How can a small helical protein grip a surface where acids, bases, aromatic rings and exposed backbone all lie close together? Each polar group it covers must give up water, and each charge it brings may meet a partner or a rival. That was the problem posed by a site on a DUF2188 domain-containing protein from Pseudomonadaceae.

The target had this sequence: MDNYQLSPTANGWELKKAGAEPASKRAATKHELVSALADFFDGKTASVKIHKADGTIEEERTYPRSADPRRSEG

The starting design was a 76-residue minibinder: QARAGKAAKGGRLKLTPEEREDVQDDIDNLLLKVRFMSMAQALRKFMEIVDEYGLEVSPEEARRILRYLIRQKAAQ

Modelled complex:
Amino acid sequence: MDNYQLSPTANGWELKKAGAEPASKRAATKHELVSALADFFDGKTASVKIHKADGTIEEERTYPRSADPRRSEG
Amino acid sequence: QARAGKAAKGGRLKLTPEEREDVQDDIDNLLLKVRFMSMAQALRKFMEIVDEYGLEVSPEEARRILRYLIRQKAAQ
């Protein structure tokens, strides 16, 4: 299973595989990058640590997933 | 906190709860780095966030909001 981090940069946000440079994907907004994760990991197995703007880890998601229920109704 | 009321600013376009959290993180990310930017650069970045979330904010109003947020952050 590949491990990724989604973290803030000077110009927005980046998705980076643990131990690798350069970033696998970048976006100007967190929403844009988070929204792309399902397609980016299609057919793959990965874990993503999603950071807050201050750099601390907000949540971790695993792909493939049916959907992360983090934003669910409850 | 001013971030809740000011970060989302007036032209709310029915953001989902997840979108509201994400836009707050985007604005916070910008504010953490604003002291290393010119005002023009910071405003450009702020407008990119506004546009991505579909918020209807004029550039003039965006400048006022951004200056307010910068002052509030500096007071912390």

All structures here were computed, and every verdict on binding was a prediction from a modelled interface, not a measurement. The binder faced the target with its second and third helices. Each mutant was made from, and compared with, the best design so far, which I will call the reference.

## Mutant 1: E19D/D22K

With E19D/D22K, in helix 2, predicted binding was reduced. The binder's Glu19 had rested against the target's His31, and its Asp22 against the target's Lys30. The mutant could not be placed reliably, so its contacts were unknown. One lysine beside another may have caused repulsion, although shortening residue 19 could also have mattered. The starting design remained the reference.

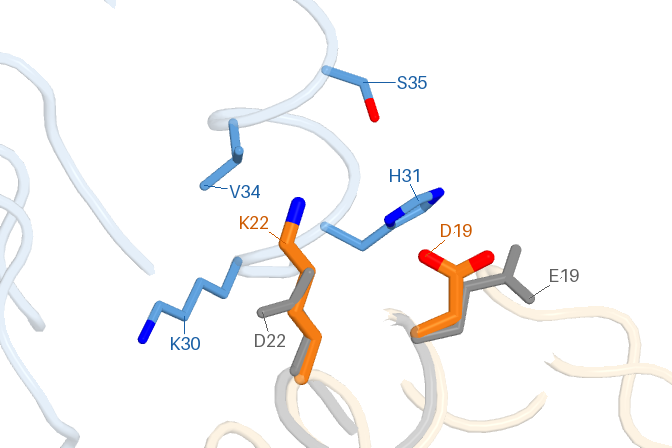
E19D/D22K is overlaid on the reference pose near target Lys30 and His31, with old side chains gray, new ones orange and target residues blue. Throughout, dashed lines are the polar contacts of just the one model drawn; the text counts only contacts that most of the models share.

## Mutant 2: K33F

K33F, farther along helix 2, greatly improved predicted binding and was carried forward. The lysine had hydrogen-bonded to the backbone of target Thr9 and touched target Ala10. Phenylalanine gave up that bond and lay against both loop residues. Elsewhere, hydrogen bonds appeared from the binder's Asp22, Asn29 and Tyr53 to the target's His31, Thr9 backbone and His31 backbone, respectively. A ring is cheaper to bury than a charge, and it may have helped the whole interface settle.

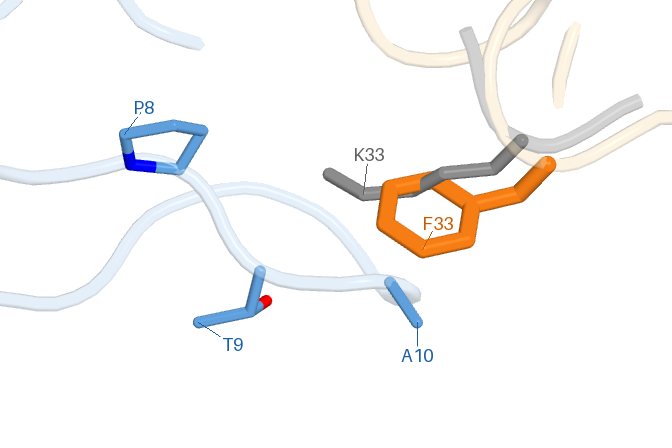
K33F is shown beside target Pro8, Thr9 and Ala10.

## Mutant 3: D26W

D26W gave a far poorer predicted binder and was set aside. From the middle of helix 2, Asp26 had hydrogen-bonded to the target's Trp13 and Lys30 backbone while nestling against its Thr29 and Lys30. With tryptophan, no dependable binding arrangement emerged. An indole lacks the oxygens that accept such bonds, and it was probably too bulky for the space.

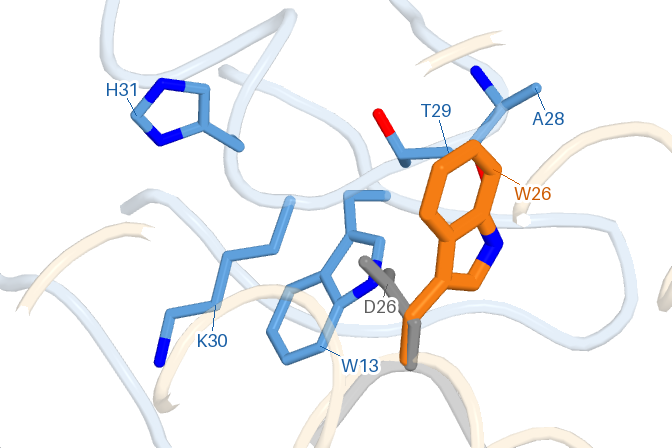
D26W is overlaid on the reference pose among target Trp13, Thr29 and Lys30.

## Mutant 4: E19Q/D22N

E19Q/D22N, which turned two acids into amides, was predicted to weaken binding and was not kept. Binder Gln19 still touched target His31. Binder Asn22 stayed against target Lys30 but lost the aspartate's contact and hydrogen bond with His31. That loss may have outweighed the relief of removing a negative charge near target Glu58, though neither mutation was tested alone.

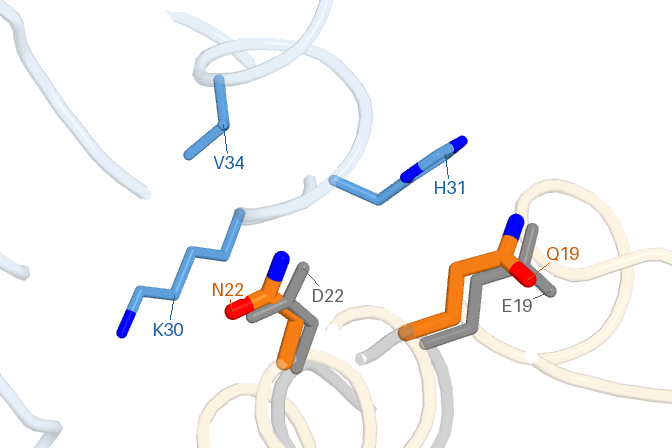
E19Q/D22N appears with target Lys30, His31 and Val34.

## Mutant 5: K45R

K45R, in helix 3, made a better predicted binder, which became the reference. The lysine had hydrogen-bonded to target Asn11, whereas arginine reached the backbone of target Ala28. The charge was the same, so the longer reach and extra donors of arginine may have helped, but trading one bond for another did not by itself explain the gain.

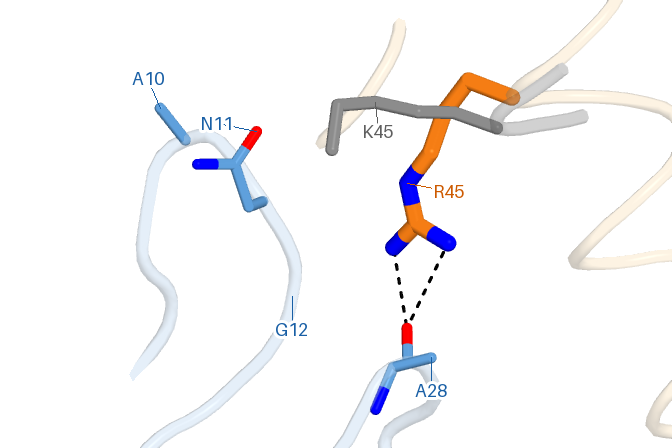
K45R is drawn with target Asn11 and Ala28.

## Mutant 6: N29M

N29M left predicted binding essentially unchanged, and the reference kept its asparagine. From helix 2, Asn29 had hydrogen-bonded to the backbone of the target's Thr9 and Gly12. Methionine instead leaned on the target's Pro8 and Ala53. Nonpolar contact apparently made up for the lost bonds.

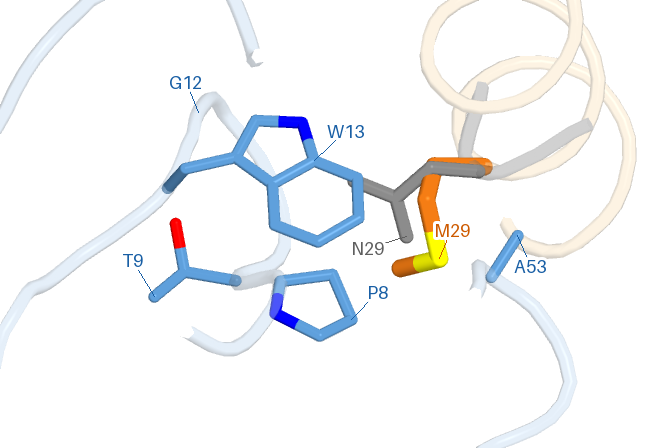
N29M is shown among target Pro8, Thr9, Gly12 and Ala53.

## Mutant 7: D26S

D26S sharply reduced predicted binding and was dropped. Serine kept the hydrogen bonds to the target's Trp13 and Lys30 backbone, but lost the snug fit against its Thr29 and Lys30. Elsewhere, binder Asp22 and Arg45 lost hydrogen bonds and binder Tyr53 left target Thr29, while helix 3 picked up other contacts. The local hydrogen bonds were evidently not enough, and aspartate's shape or charge probably mattered too.

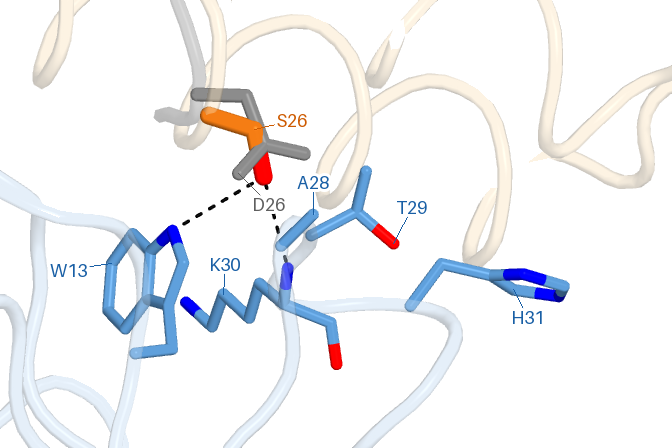
D26S appears beside target Trp13, Thr29 and Lys30.

## Mutant 8: E21R/V23L

E21R/V23L, in helix 2, was predicted to strengthen binding, and both mutations were retained. Binder Glu21 had sat close to another acid, target Glu58, and arginine replaced that repulsion with a salt bridge. Binder residue 23 made no lasting target contact as either valine or leucine. Removing the repulsion was a plausible cause, although an indirect effect of leucine could not be excluded.

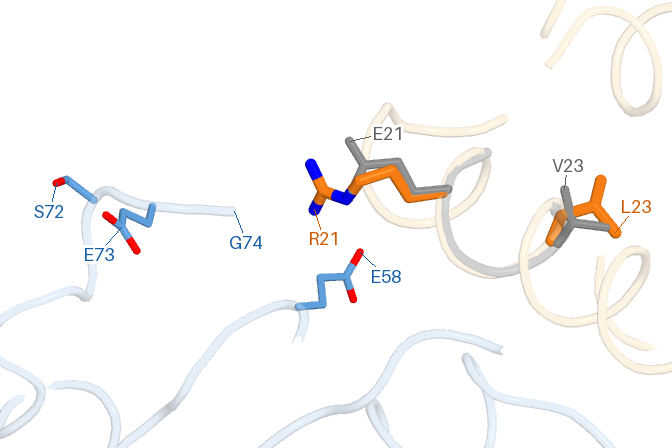
E21R/V23L is shown with target Glu58, Ser72, Glu73 and Gly74.

## Mutant 9: D25T/I49V

Predicted binding was greatly reduced by D25T/I49V, so the reference stood. In helix 2, Asp25 had lain among the target's Trp13, Lys30, Lys52 and Ala53, forming a salt bridge with Lys30 and a hydrogen bond to the Ala53 backbone. In helix 3, Ile49 had only grazed target Thr29. The mutant's placement was uncertain. Losing the aspartate seemed the likelier cause, but the two changes came together.

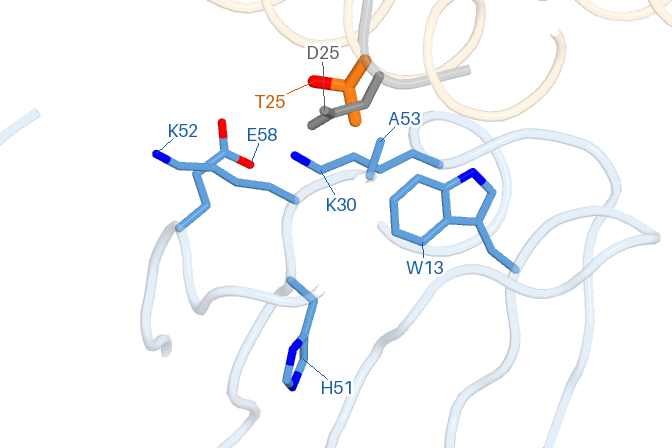
D25T is drawn among target Trp13, Lys30, Lys52 and Ala53.

## Mutant 10: I49N/Y53T

I49N/Y53T, in helix 3, produced a much poorer predicted binder and was discarded. Binder Tyr53 had covered the target's Thr29 and His31 and hydrogen-bonded to the His31 backbone, while binder Ile49 was peripheral. No trustworthy complex was obtained. Threonine probably could not span the tyrosine's distance, and a polar residue at 49 may also have disturbed the binder's own packing.

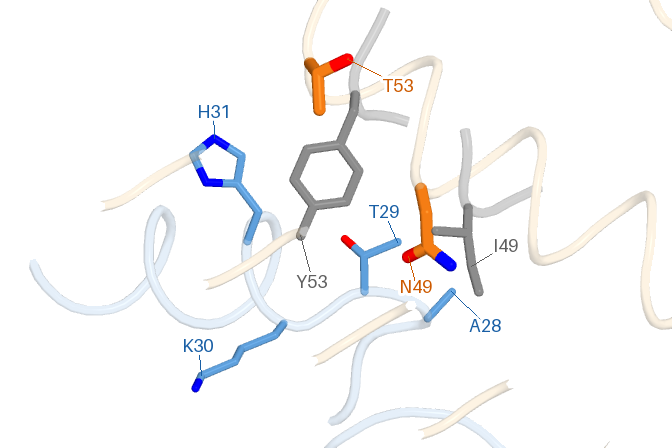
I49N/Y53T appears near target Thr29 and His31.

## Mutant 11: D25I

D25I was predicted to weaken binding severely and went no further. Isoleucine could offer neither the aspartate's salt bridge to target Lys30 nor its hydrogen bond to target Ala53, and the mutant found no convincing position. This single mutation showed that position 25 mattered by itself, presumably because an acid suited the neighbouring target lysines better than an uncharged, branched side chain did.

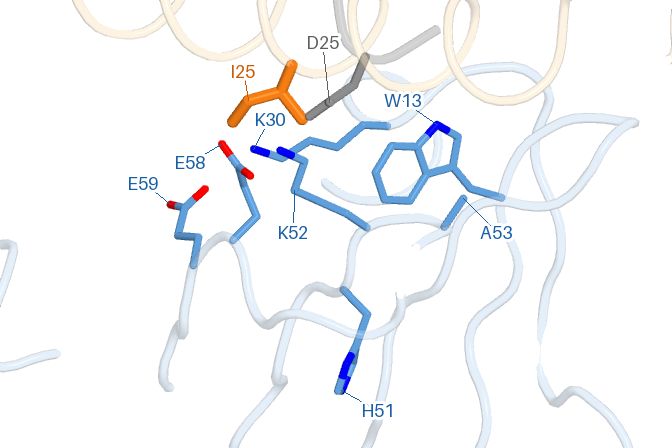
D25I is shown with target Trp13, Lys30, Lys52 and Ala53.

## Mutant 12: D26W

D26W, now made in a reference carrying K45R and E21R/V23L, greatly reduced predicted binding and was rejected. The aspartate had still been bonded to the target's Trp13 and Lys30 backbone, and tryptophan again left the complex unresolved. Gains elsewhere did not compensate.

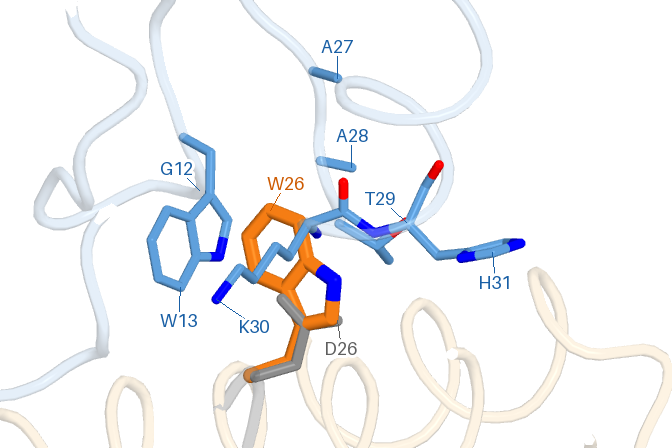
D26W is laid onto the reference pose beside target Trp13, Thr29 and Lys30.

## Mutant 13: Y53L

The Y53L mutant was a poorer predicted binder, so tyrosine stayed. Leucine preserved contact with target His31, but lost both the hydrogen bond to its backbone and the contact with target Thr29. Hydrophobic bulk seemed to do only part of the job of a long ring tipped with a hydroxyl.

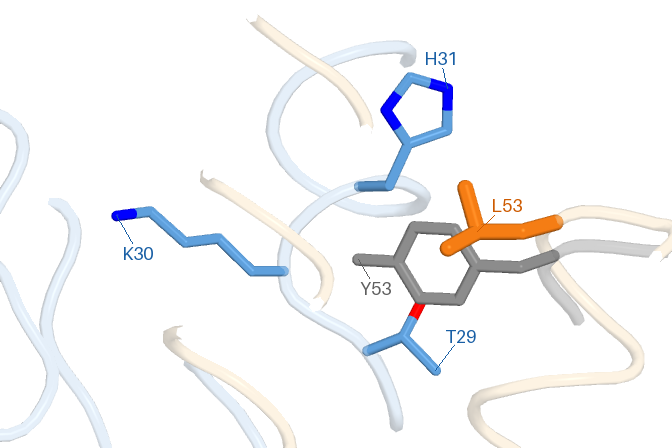
Y53L is drawn with target Thr29, Lys30 and His31.

## Mutant 14: R21S/E48S

After R21S/E48S, predicted binding was about the same, and the reference was kept. Binder Ser21 merely brushed target Glu58, with no salt bridge. In helix 3, Ser48 lost the glutamate's contact with target Ala28, and Arg45 shifted from that residue to target Asn11. Unless the mutations offset each other, this suggested that avoiding an acid at 21 mattered more than making an ion pair.

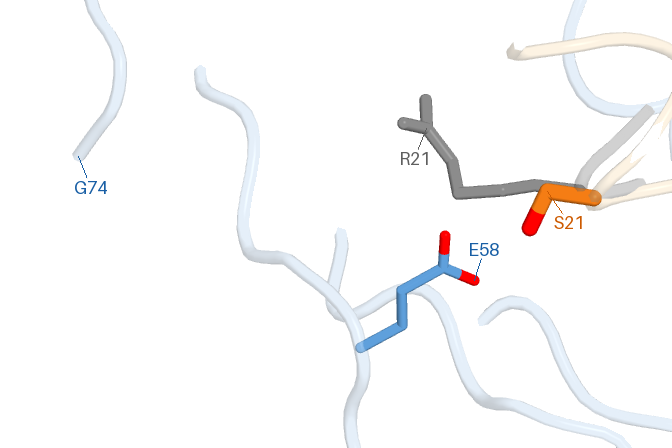
R21S appears with target Glu58 and Gly74.

## Mutant 15: I49M/E52R

I49M/E52R, in helix 3, improved predicted binding and became the reference. Binder Glu52 had touched target Thr29 while lying near the like charge of target Glu32. Arginine formed a salt bridge with that acid and stretched across the target's Ala28 and Thr29. Binder Met49 had no persistent target contact, and binder Arg45 moved its hydrogen bond to the backbone of target Ala10. The charge reversal was the likeliest explanation, though it was not isolated.

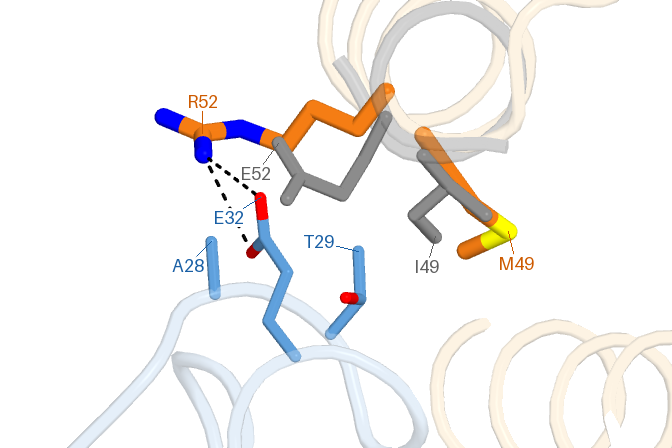
I49M/E52R is shown beside target Ala28, Thr29 and Glu32.

## Mutant 16: Q41E/R52E

Q41E/R52E was predicted to weaken binding and was not adopted. Restoring the binder's Glu52 removed the contact with target Ala28 and turned the salt bridge with target Glu32 back into a meeting of acids. Residue 41, also in helix 3, had no consistent target contact before or after. This supported a role for Arg52, although the added charge at 41 might have contributed.

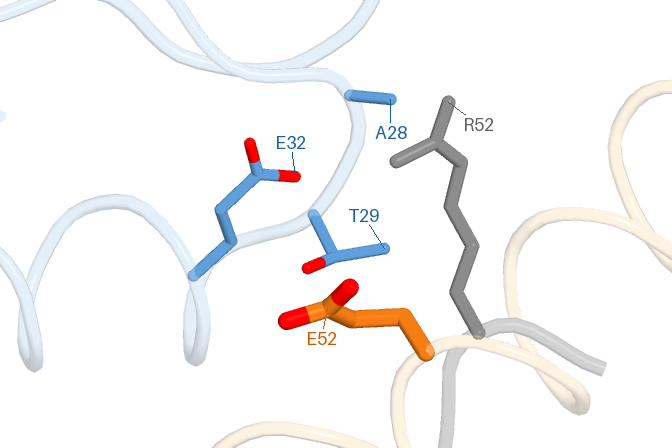
R52E is drawn near target Ala28, Thr29 and Glu32.

## Mutant 17: D26Q

With D26Q, predicted binding was greatly reduced, and the reference held. The mutant could not be positioned with confidence. Glutamine can accept hydrogen bonds, but it is neutral and one carbon longer, and it probably could not reproduce aspartate's fit between the target's Trp13 and Lys30 backbone.

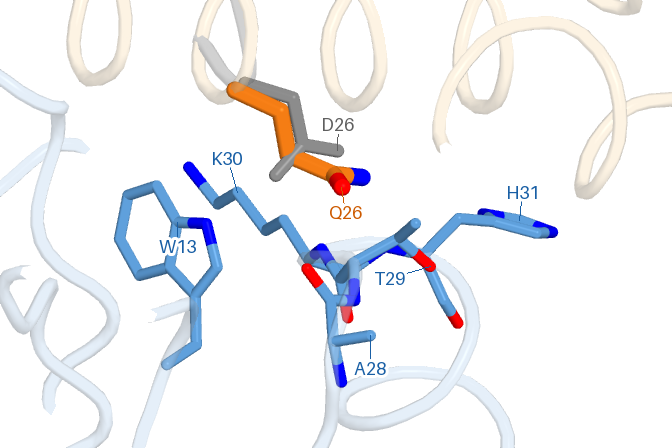
D26Q is overlaid on the reference pose near target Trp13, Thr29 and Lys30.

## Mutant 18: D26T/F33Y

D26T/F33Y yielded a far poorer predicted binder and was not kept. Binder Asp26 had engaged the target's Trp13, Thr29 and Lys30, and binder Phe33 the target's Thr9 and Ala10, but no reliable model showed what replaced those contacts. The other substitutions at 26 made threonine the main suspect, leaving the effect of the tyrosine hydroxyl unknown.

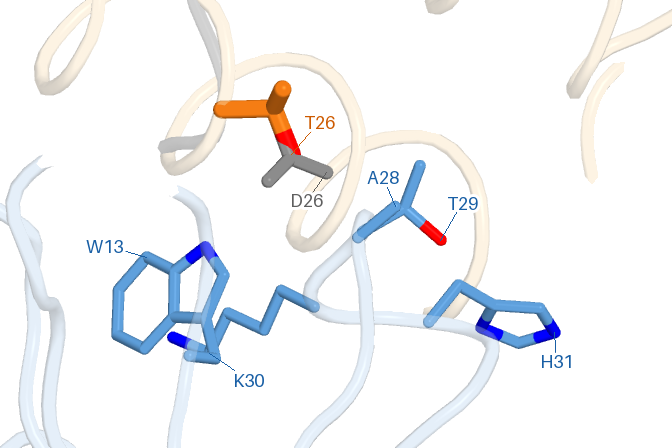
D26T is laid onto the reference pose among target Trp13, Thr29 and Lys30.

## What the predictions favored

The best design was mutant 15, which carried E21R/V23L/K33F/K45R/I49M/E52R. It was a far better predicted binder than the start, with a confidently modelled interface.

Its sequence was: QARAGKAAKGGRLKLTPEERRDLQDDIDNLLLFVRFMSMAQALRRFMEMVDRYGLEVSPEEARRILRYLIRQKAAQ

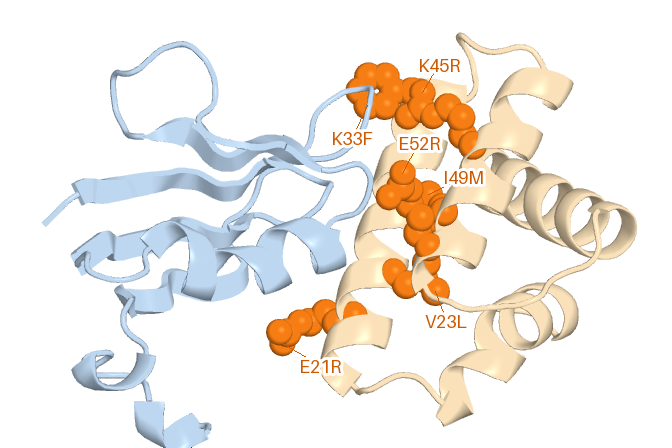
The final complex is shown with the target pale blue, the binder pale orange and side chains that differ from the start as orange spheres.

So what did this target want? Above all, the predictions favored two aspartates in helix 2: Asp25 paired with target Lys30, and Asp26 fitted against the target's Trp13 and Lys30 backbone. On either side they favored aromatic rings, with binder Phe33 on the target's Thr9 and Ala10, and binder Tyr53 on its Thr29 and His31.

Around this core, they preferred arginine to lysine at binder position 45 and accepted either asparagine or methionine at 29. Less certainly, since the evidence came from paired mutations, they favored arginine at 52 facing target Glu32, a non-acidic residue at 21 facing target Glu58, and keeping the binder's Glu19 and Asp22 near target His31. The changes to avoid, by these predictions, were replacing either central aspartate, even with another polar residue, trading the tyrosine for something smaller, and putting acids at 21 or 52 opposite the target's glutamates.